Side-chain swaps in a nanobody modelled against a CBS domain protein

The target was a CBS domain protein from Actinomycetes, possibly a single domain of it: MTEQPATLLPPDPAVVGRTLAGRTVADAMLHHPKVHDHTVSVAELQDLFLNVHVHAALIVDPARRLLTIVERADLTSAAPSPAHALGRLDGRTTHPTADLVEVWGLMVDQGRRRLAVVDDSGTLLGLLALKRSRLGFCSDAGVLARRRERRGEQPSA

The starting nanobody, numbered sequentially along its chain, was: QVQLVESGGGLVQAGGSLRLSCAASGSISKIYTMGWYRQAPGKQREVVATSLRGGTTWYADSVKGRFTISRDNDKNTVDLQMNNLKPEDTADYYCRALVRLLSGEIEWYWGQGTQVTVSS

A model of the two together, with the target as the first chain:
Amino acid sequence: MTEQPATLLPPDPAVVGRTLAGRTVADAMLHHPKVHDHTVSVAELQDLFLNVHVHAALIVDPARRLLTIVERADLTSAAPSPAHALGRLDGRTTHPTADLVEVWGLMVDQGRRRLAVVDDSGTLLGLLALKRSRLGFCSDAGVLARRRERRGEQPSA
Amino acid sequence: QVQLVESGGGLVQAGGSLRLSCAASGSISKIYTMGWYRQAPGKQREVVATSLRGGTTWYADSVKGRFTISRDNDKNTVDLQMNNLKPEDTADYYCRALVRLLSGEIEWYWGQGTQVTVSS
């Protein structure tokens, strides 16, 4: 049986409206996404992205300021650059006070599953993670439940 | 019921400019996102530019620096200023909005489209 993935069909905004209206990004973000410090190697990120469910790697400085977000397409087998020099912030971040329905609409339209949540100083506050169904966002509680089933994996970006 | 009406399409020579406009009317409580999509013959519809209510904008890489989206929340309009047009910008351009109706329901709406043709 061949199923068309939910990501190819527009999700029903009525479901989203009943659950997301009146909320901000901060109300729905994951608070403890996996991060990498600036010393992470390209090889380590390549290994990370062998997991097809990992969408992005968040690279931070010691003050937890977000330096860059590396997505699978940013990696090449011939890239000599340090990993923190790859990726970009533009189009990959959102603010904790942003309207959640608006950001949901943007993510659905762009086919984007992850946005890093940063404040005005660039400090990483969390990760907004759209479910595969696109009808809602992954929660800290849901991640914790999946970690118990999978023996303790941290949420990946 | 909500209706989106586009205007401003037409024929223009490469290097030229056009300004598209979209007006939303009907039983609108609030418009969340408004944006522009395009579909060239034989291709899938793609997002061109999006404007959030608070002024945040997003652009496809192929149009950055050439196109500017602007929005008037009081008039429920969104415009797309298209500069330095190229033949590959030829497409039907569609307005799209995520709308909260007066009923409280949230719905996506599409306009009927406006044709842009860029000749070389």

The site centred on a helical stretch of the target from Val101 to Gln110, where hydrophobic residues lay among the acidic Glu102 and Asp109. It was bordered by the helical Pro13 and Gly17 and by the loop residues Arg88, Asp90 and Asp99. All structures and outcomes here were computed predictions, untested by experiment. Each mutant carried one swap in the binder and was compared with the parent sequence, meaning the best design up to that point.

The first mutant, p.Leu98Lys, replaced a CDR3 leucine that rested against target Trp104. Predicted binding was greatly reduced. No reliable pose emerged, possibly because a charged amine was costly to bury beside the tryptophan.

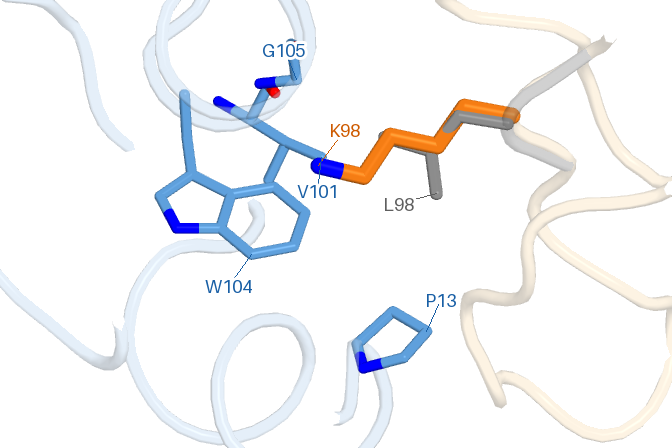
The p.Leu98Lys swap, laid onto the parent's pose near target Pro13, Val101 and Trp104, with the old side chain gray, the new one orange and target residues blue. Only one of the repeated predictions is pictured each time, with dashes for its possible hydrogen bonds; the discussion ignores those that don't recur across predictions.

The swap p.Leu98Val shortened the same neighbour of Trp104. This too sharply reduced predicted binding and left the pose uncertain. Hydrophobicity alone was apparently insufficient, and leucine's reach and shape probably mattered as well.

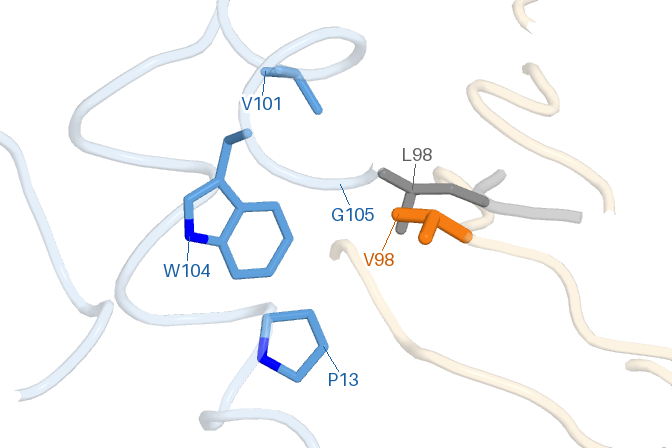
The p.Leu98Val swap with target Pro13, Val101 and Trp104.

In CDR1, p.Tyr32His altered a tyrosine lying against target Asp99, Val101 and Glu102. Predicted binding was reduced. Histidine kept Val101 and Glu102 but lost Asp99, as did binder Lys30, which had formed a salt bridge there. Binder Arg96 and Trp108 gained contact with target Pro10, but the smaller ring presumably covered its own patch less well.

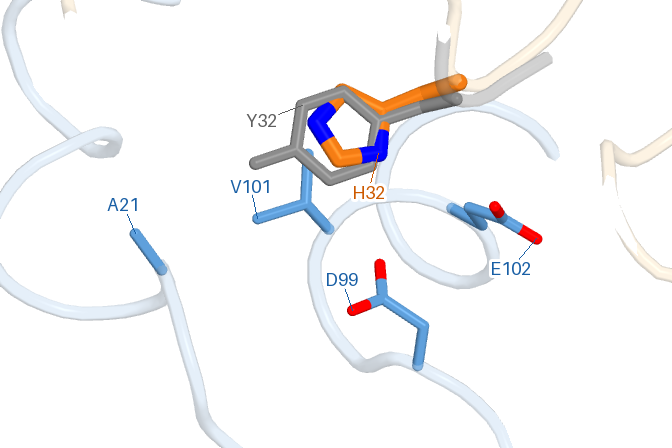
The p.Tyr32His swap with target Asp99, Val101 and Glu102.

The CDR3 swap p.Trp108Phe changed a ring that touched target Pro13, Trp104, Gly105 and Asp109. It improved predicted binding, and the mutant became the parent sequence. Phenylalanine retained Pro13 and Trp104 while exchanging Gly105 and Asp109 for target Val108. A compact, wholly nonpolar ring may have suited this hydrophobic cluster better.

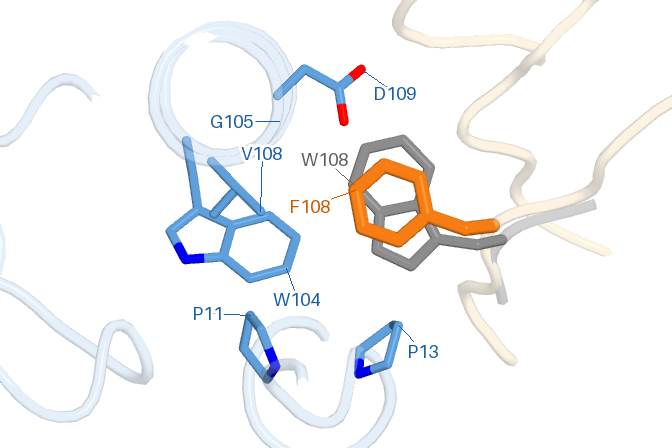
The p.Trp108Phe swap with target Pro13, Trp104, Val108 and Asp109.

The mutant p.Gly54Phe added a ring to a CDR2 position that only grazed target Glu102. Predicted binding was essentially unchanged, and the swap was not kept. The phenylalanine found no lasting partner, which probably explained its lack of effect. Elsewhere, contacts shifted around target Asp109 and the Lys30 salt bridge disappeared, with no evident net cost.

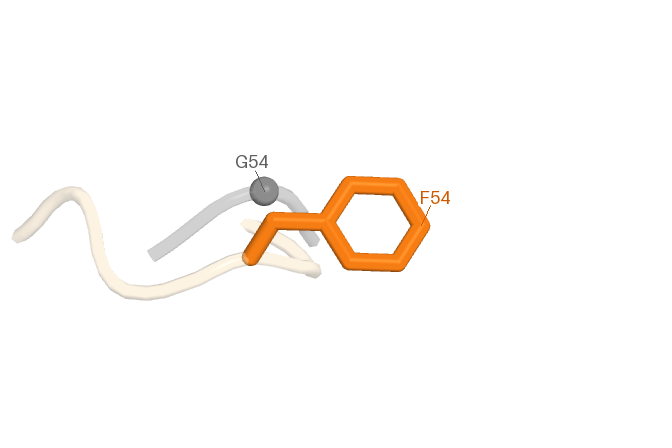
The p.Gly54Phe swap, with no target residue close enough to be drawn.

Nearby, p.Leu52Phe enlarged a CDR2 residue seated against target Glu102 and Leu106. A large reduction in predicted binding followed. The complex could not be placed with confidence, suggesting that a rigid ring did not fit the space leucine occupied.

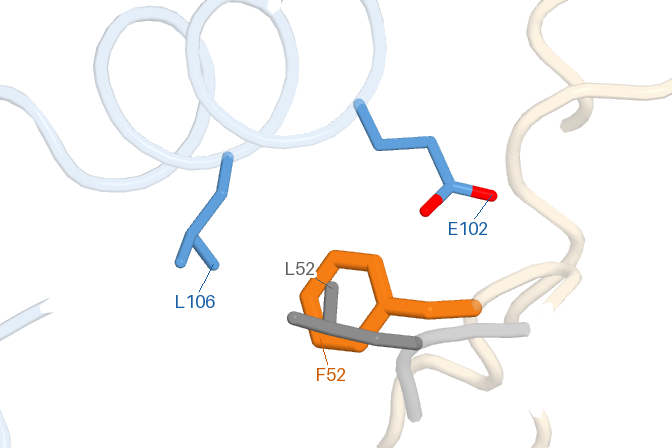
The p.Leu52Phe swap with target Glu102 and Leu106.

With p.Tyr32Val, the ring covering target Asp99, Val101 and Glu102 gave way to a short, branched side chain. Predicted binding was strongly reduced. No dependable pose was found, and valine was probably too small to span the patch.

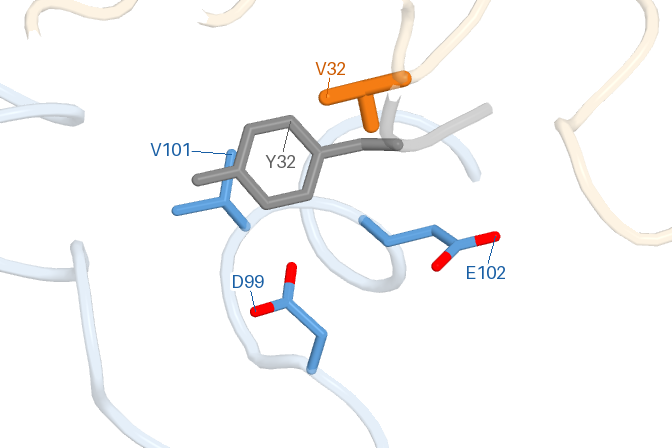
The p.Tyr32Val swap with target Asp99, Val101 and Glu102.

The adjacent CDR1 swap, p.Thr33Tyr, replaced a small residue touching target Glu102. It reduced predicted binding. Tyrosine left Glu102, reached Gly105 and Leu106, and hydrogen-bonded to Asp109, while binder Tyr37 lost its bond to the Asp109 backbone. The added bulk may have disturbed the fit against the helix more than the new contacts could repay.

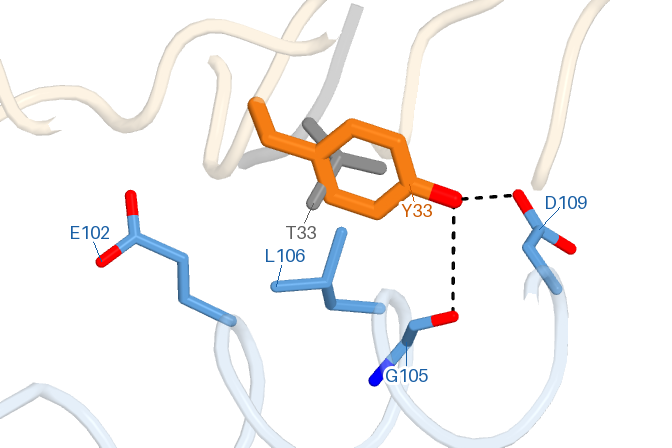
The p.Thr33Tyr swap with target Glu102, Gly105, Leu106 and Asp109.

The p.Tyr32His swap was then repeated in the parent sequence carrying Phe108, where the tyrosine still met target Asp99, Val101 and Glu102. This time predicted binding was greatly reduced. Histidine again held Val101 and Glu102 without Asp99, and binder Lys64 no longer sat near the similarly charged target Arg88. These contacts did not explain the larger penalty.

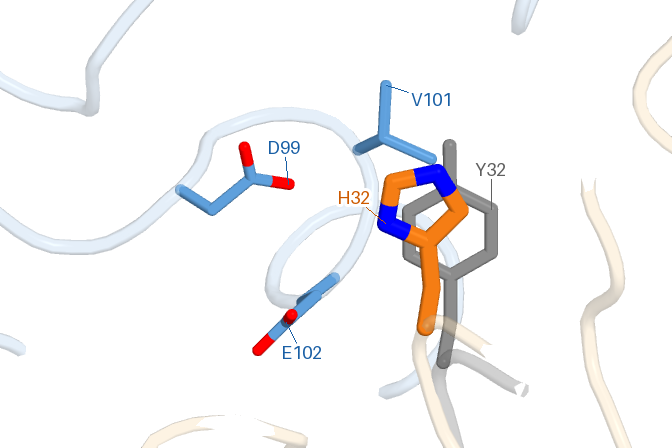
The p.Tyr32His swap with target Asp99, Val101 and Glu102.

In CDR3, p.Arg100Ser removed a long, charged side chain that had no persistent contact with the target. Predicted binding stayed about the same, and the parent sequence was retained. Serine was equally unengaged, so the position appeared peripheral. The bridge between binder Lys30 and target Asp99 was again lost without an obvious penalty.

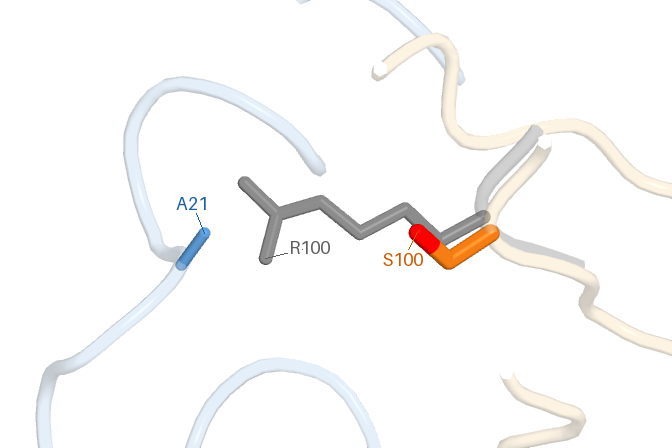
The p.Arg100Ser swap with target Ala21.

The mutant p.Thr33Arg put a positive charge in place of the threonine beside target Glu102. Predicted binding fell steeply, and no trustworthy pose remained. Although the neighbourhood was acidic, arginine, like tyrosine, was probably too large for this position.

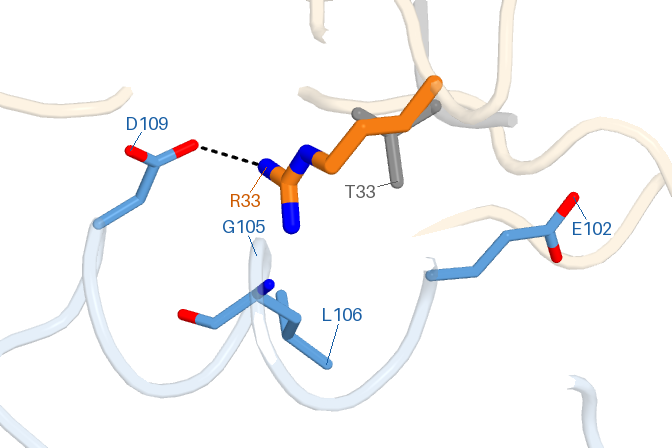
The p.Thr33Arg swap with target Glu102, Leu106 and Asp109.

The swap p.Tyr32Lys introduced a positive charge where the ring lay over target Asp99, Val101 and Glu102. The result was greatly reduced predicted binding. Lysine still touched Val101 and Glu102 and formed a salt bridge with Asp99, but binder Lys30 lost its own, and binder Glu107 came near the likewise negative target Asp12. Reaching the same partners was apparently no substitute for a broad ring.

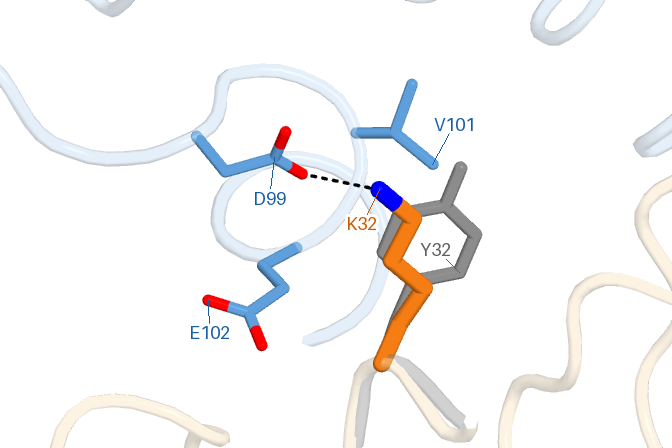
The p.Tyr32Lys swap with target Asp99, Val101 and Glu102.

In p.Tyr32Leu, an aliphatic side chain replaced the same tyrosine against Asp99, Val101 and Glu102. Predicted binding was again much reduced. Leucine kept Val101 and Glu102, but neither it nor binder Lys30 engaged Asp99. Taken together, the swaps here suggested a need for tyrosine's large, flat, polar-tipped side chain.

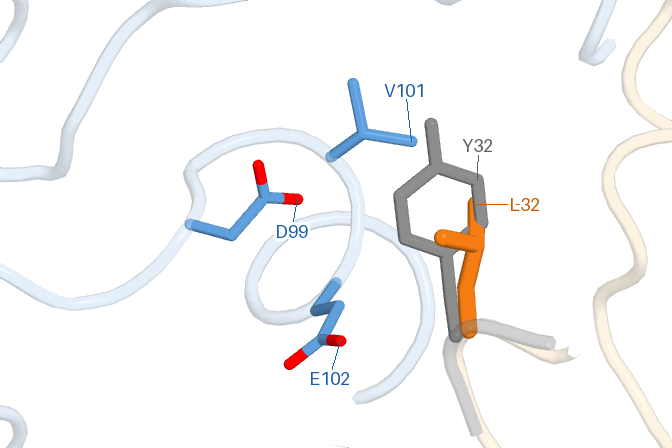
The p.Tyr32Leu swap with target Asp99, Val101 and Glu102.

The CDR2 swap p.Trp58Tyr changed a residue that leaned on target Gln110. Predicted binding was improved, and this mutant became the parent sequence. Tyrosine kept Gln110, added Gly91 and Leu106, and hydrogen-bonded to the backbone of target Thr93. Binder Val47 also met Asp109 and Gln110, and binder Thr50 bonded to Gln110. The narrower ring and its hydroxyl plausibly allowed a closer fit between helix and loop.

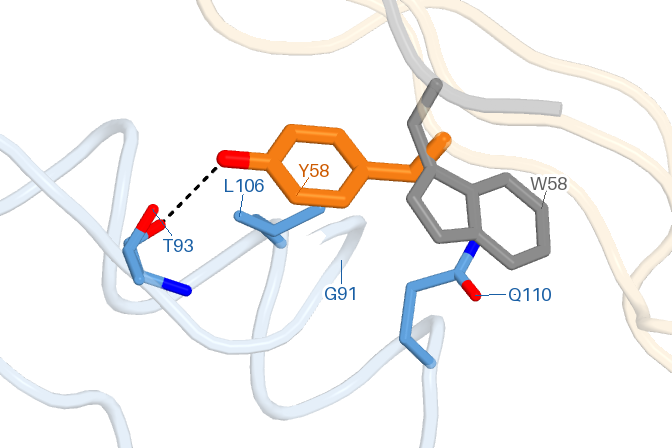
The p.Trp58Tyr swap with target Gly91, Thr93, Leu106 and Gln110.

In CDR3, p.Ile106Lys replaced an isoleucine nestled against target Gly17 and Val101. Predicted binding dropped sharply, with no convincing pose. As at binder position 98, a nonpolar surface probably offered nothing to offset the burial of a charge.

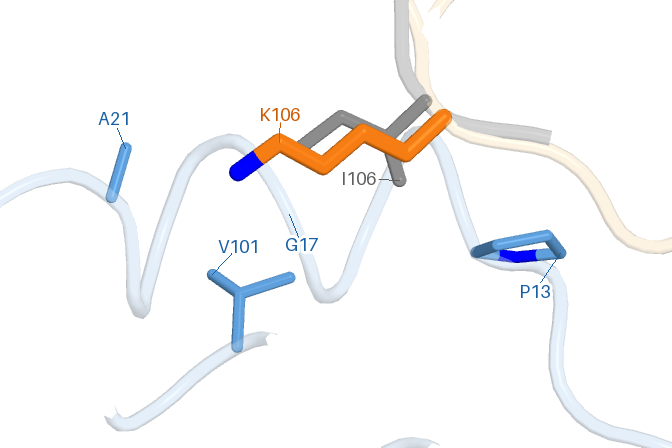
The p.Ile106Lys swap with target Pro13, Gly17 and Val101.

The mutant p.Tyr58Lys exchanged the ring that touched target Gly91, Leu106 and Gln110 and bonded to Thr93. Predicted binding was reduced. Lysine retained only Gln110, and binder Val47 lost Asp109. A flexible chain seemed unable to supply either the ring's surface or its well-placed hydroxyl.

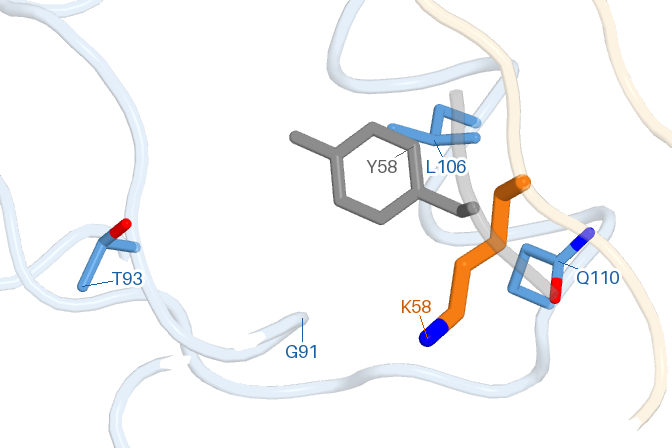
The p.Tyr58Lys swap with target Gly91, Thr93, Leu106 and Gln110.

The best design therefore carried p.Trp108Phe and p.Trp58Tyr. Its interface was confidently modelled, and its predicted binding was greatly improved over the start.

Its sequence was: QVQLVESGGGLVQAGGSLRLSCAASGSISKIYTMGWYRQAPGKQREVVATSLRGGTTYYADSVKGRFTISRDNDKNTVDLQMNNLKPEDTADYYCRALVRLLSGEIEFYWGQGTQVTVSS

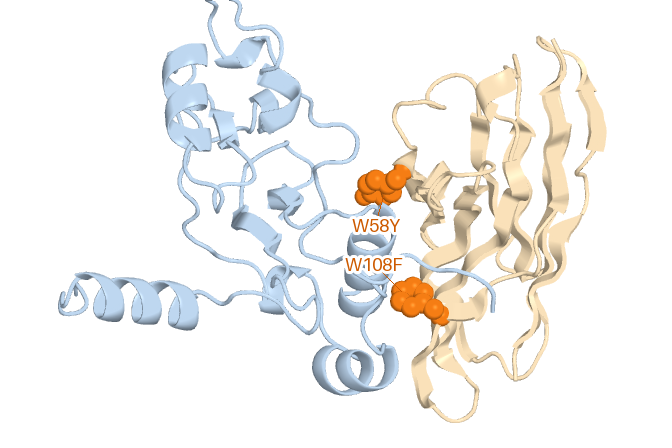
The whole final complex, with the target pale blue, the binder pale orange and side chains that differ from the start as orange spheres.

Overall, the predictions favored side chains closely fitted to the target's Val101 to Gln110 helical face and its borders. At the hydrophobic patch, they preferred binder Phe108 against Pro13, Trp104 and Val108, Leu98 against Trp104, and Ile106 against Gly17 and Val101. Near target Glu102 and Leu106, they favored the modest bulk of binder Thr33 and Leu52. Tyrosine was preferred at binder position 32, over Asp99, Val101 and Glu102, and at position 58, where it linked the helix to the Thr93 backbone. Binder Tyr37 and Arg96 supplied polar partners for target Asp109, and binder Asp61 and Lys64 paired with Arg88 and Asp90, although none was swapped. Binder positions 54 and 100 tolerated the changes tried. The predictions argued against enlarging residues 33 or 52, shrinking residues 32 or 98, and replacing fitted aromatic or aliphatic residues with positive charges, even beside the target's acidic side chains.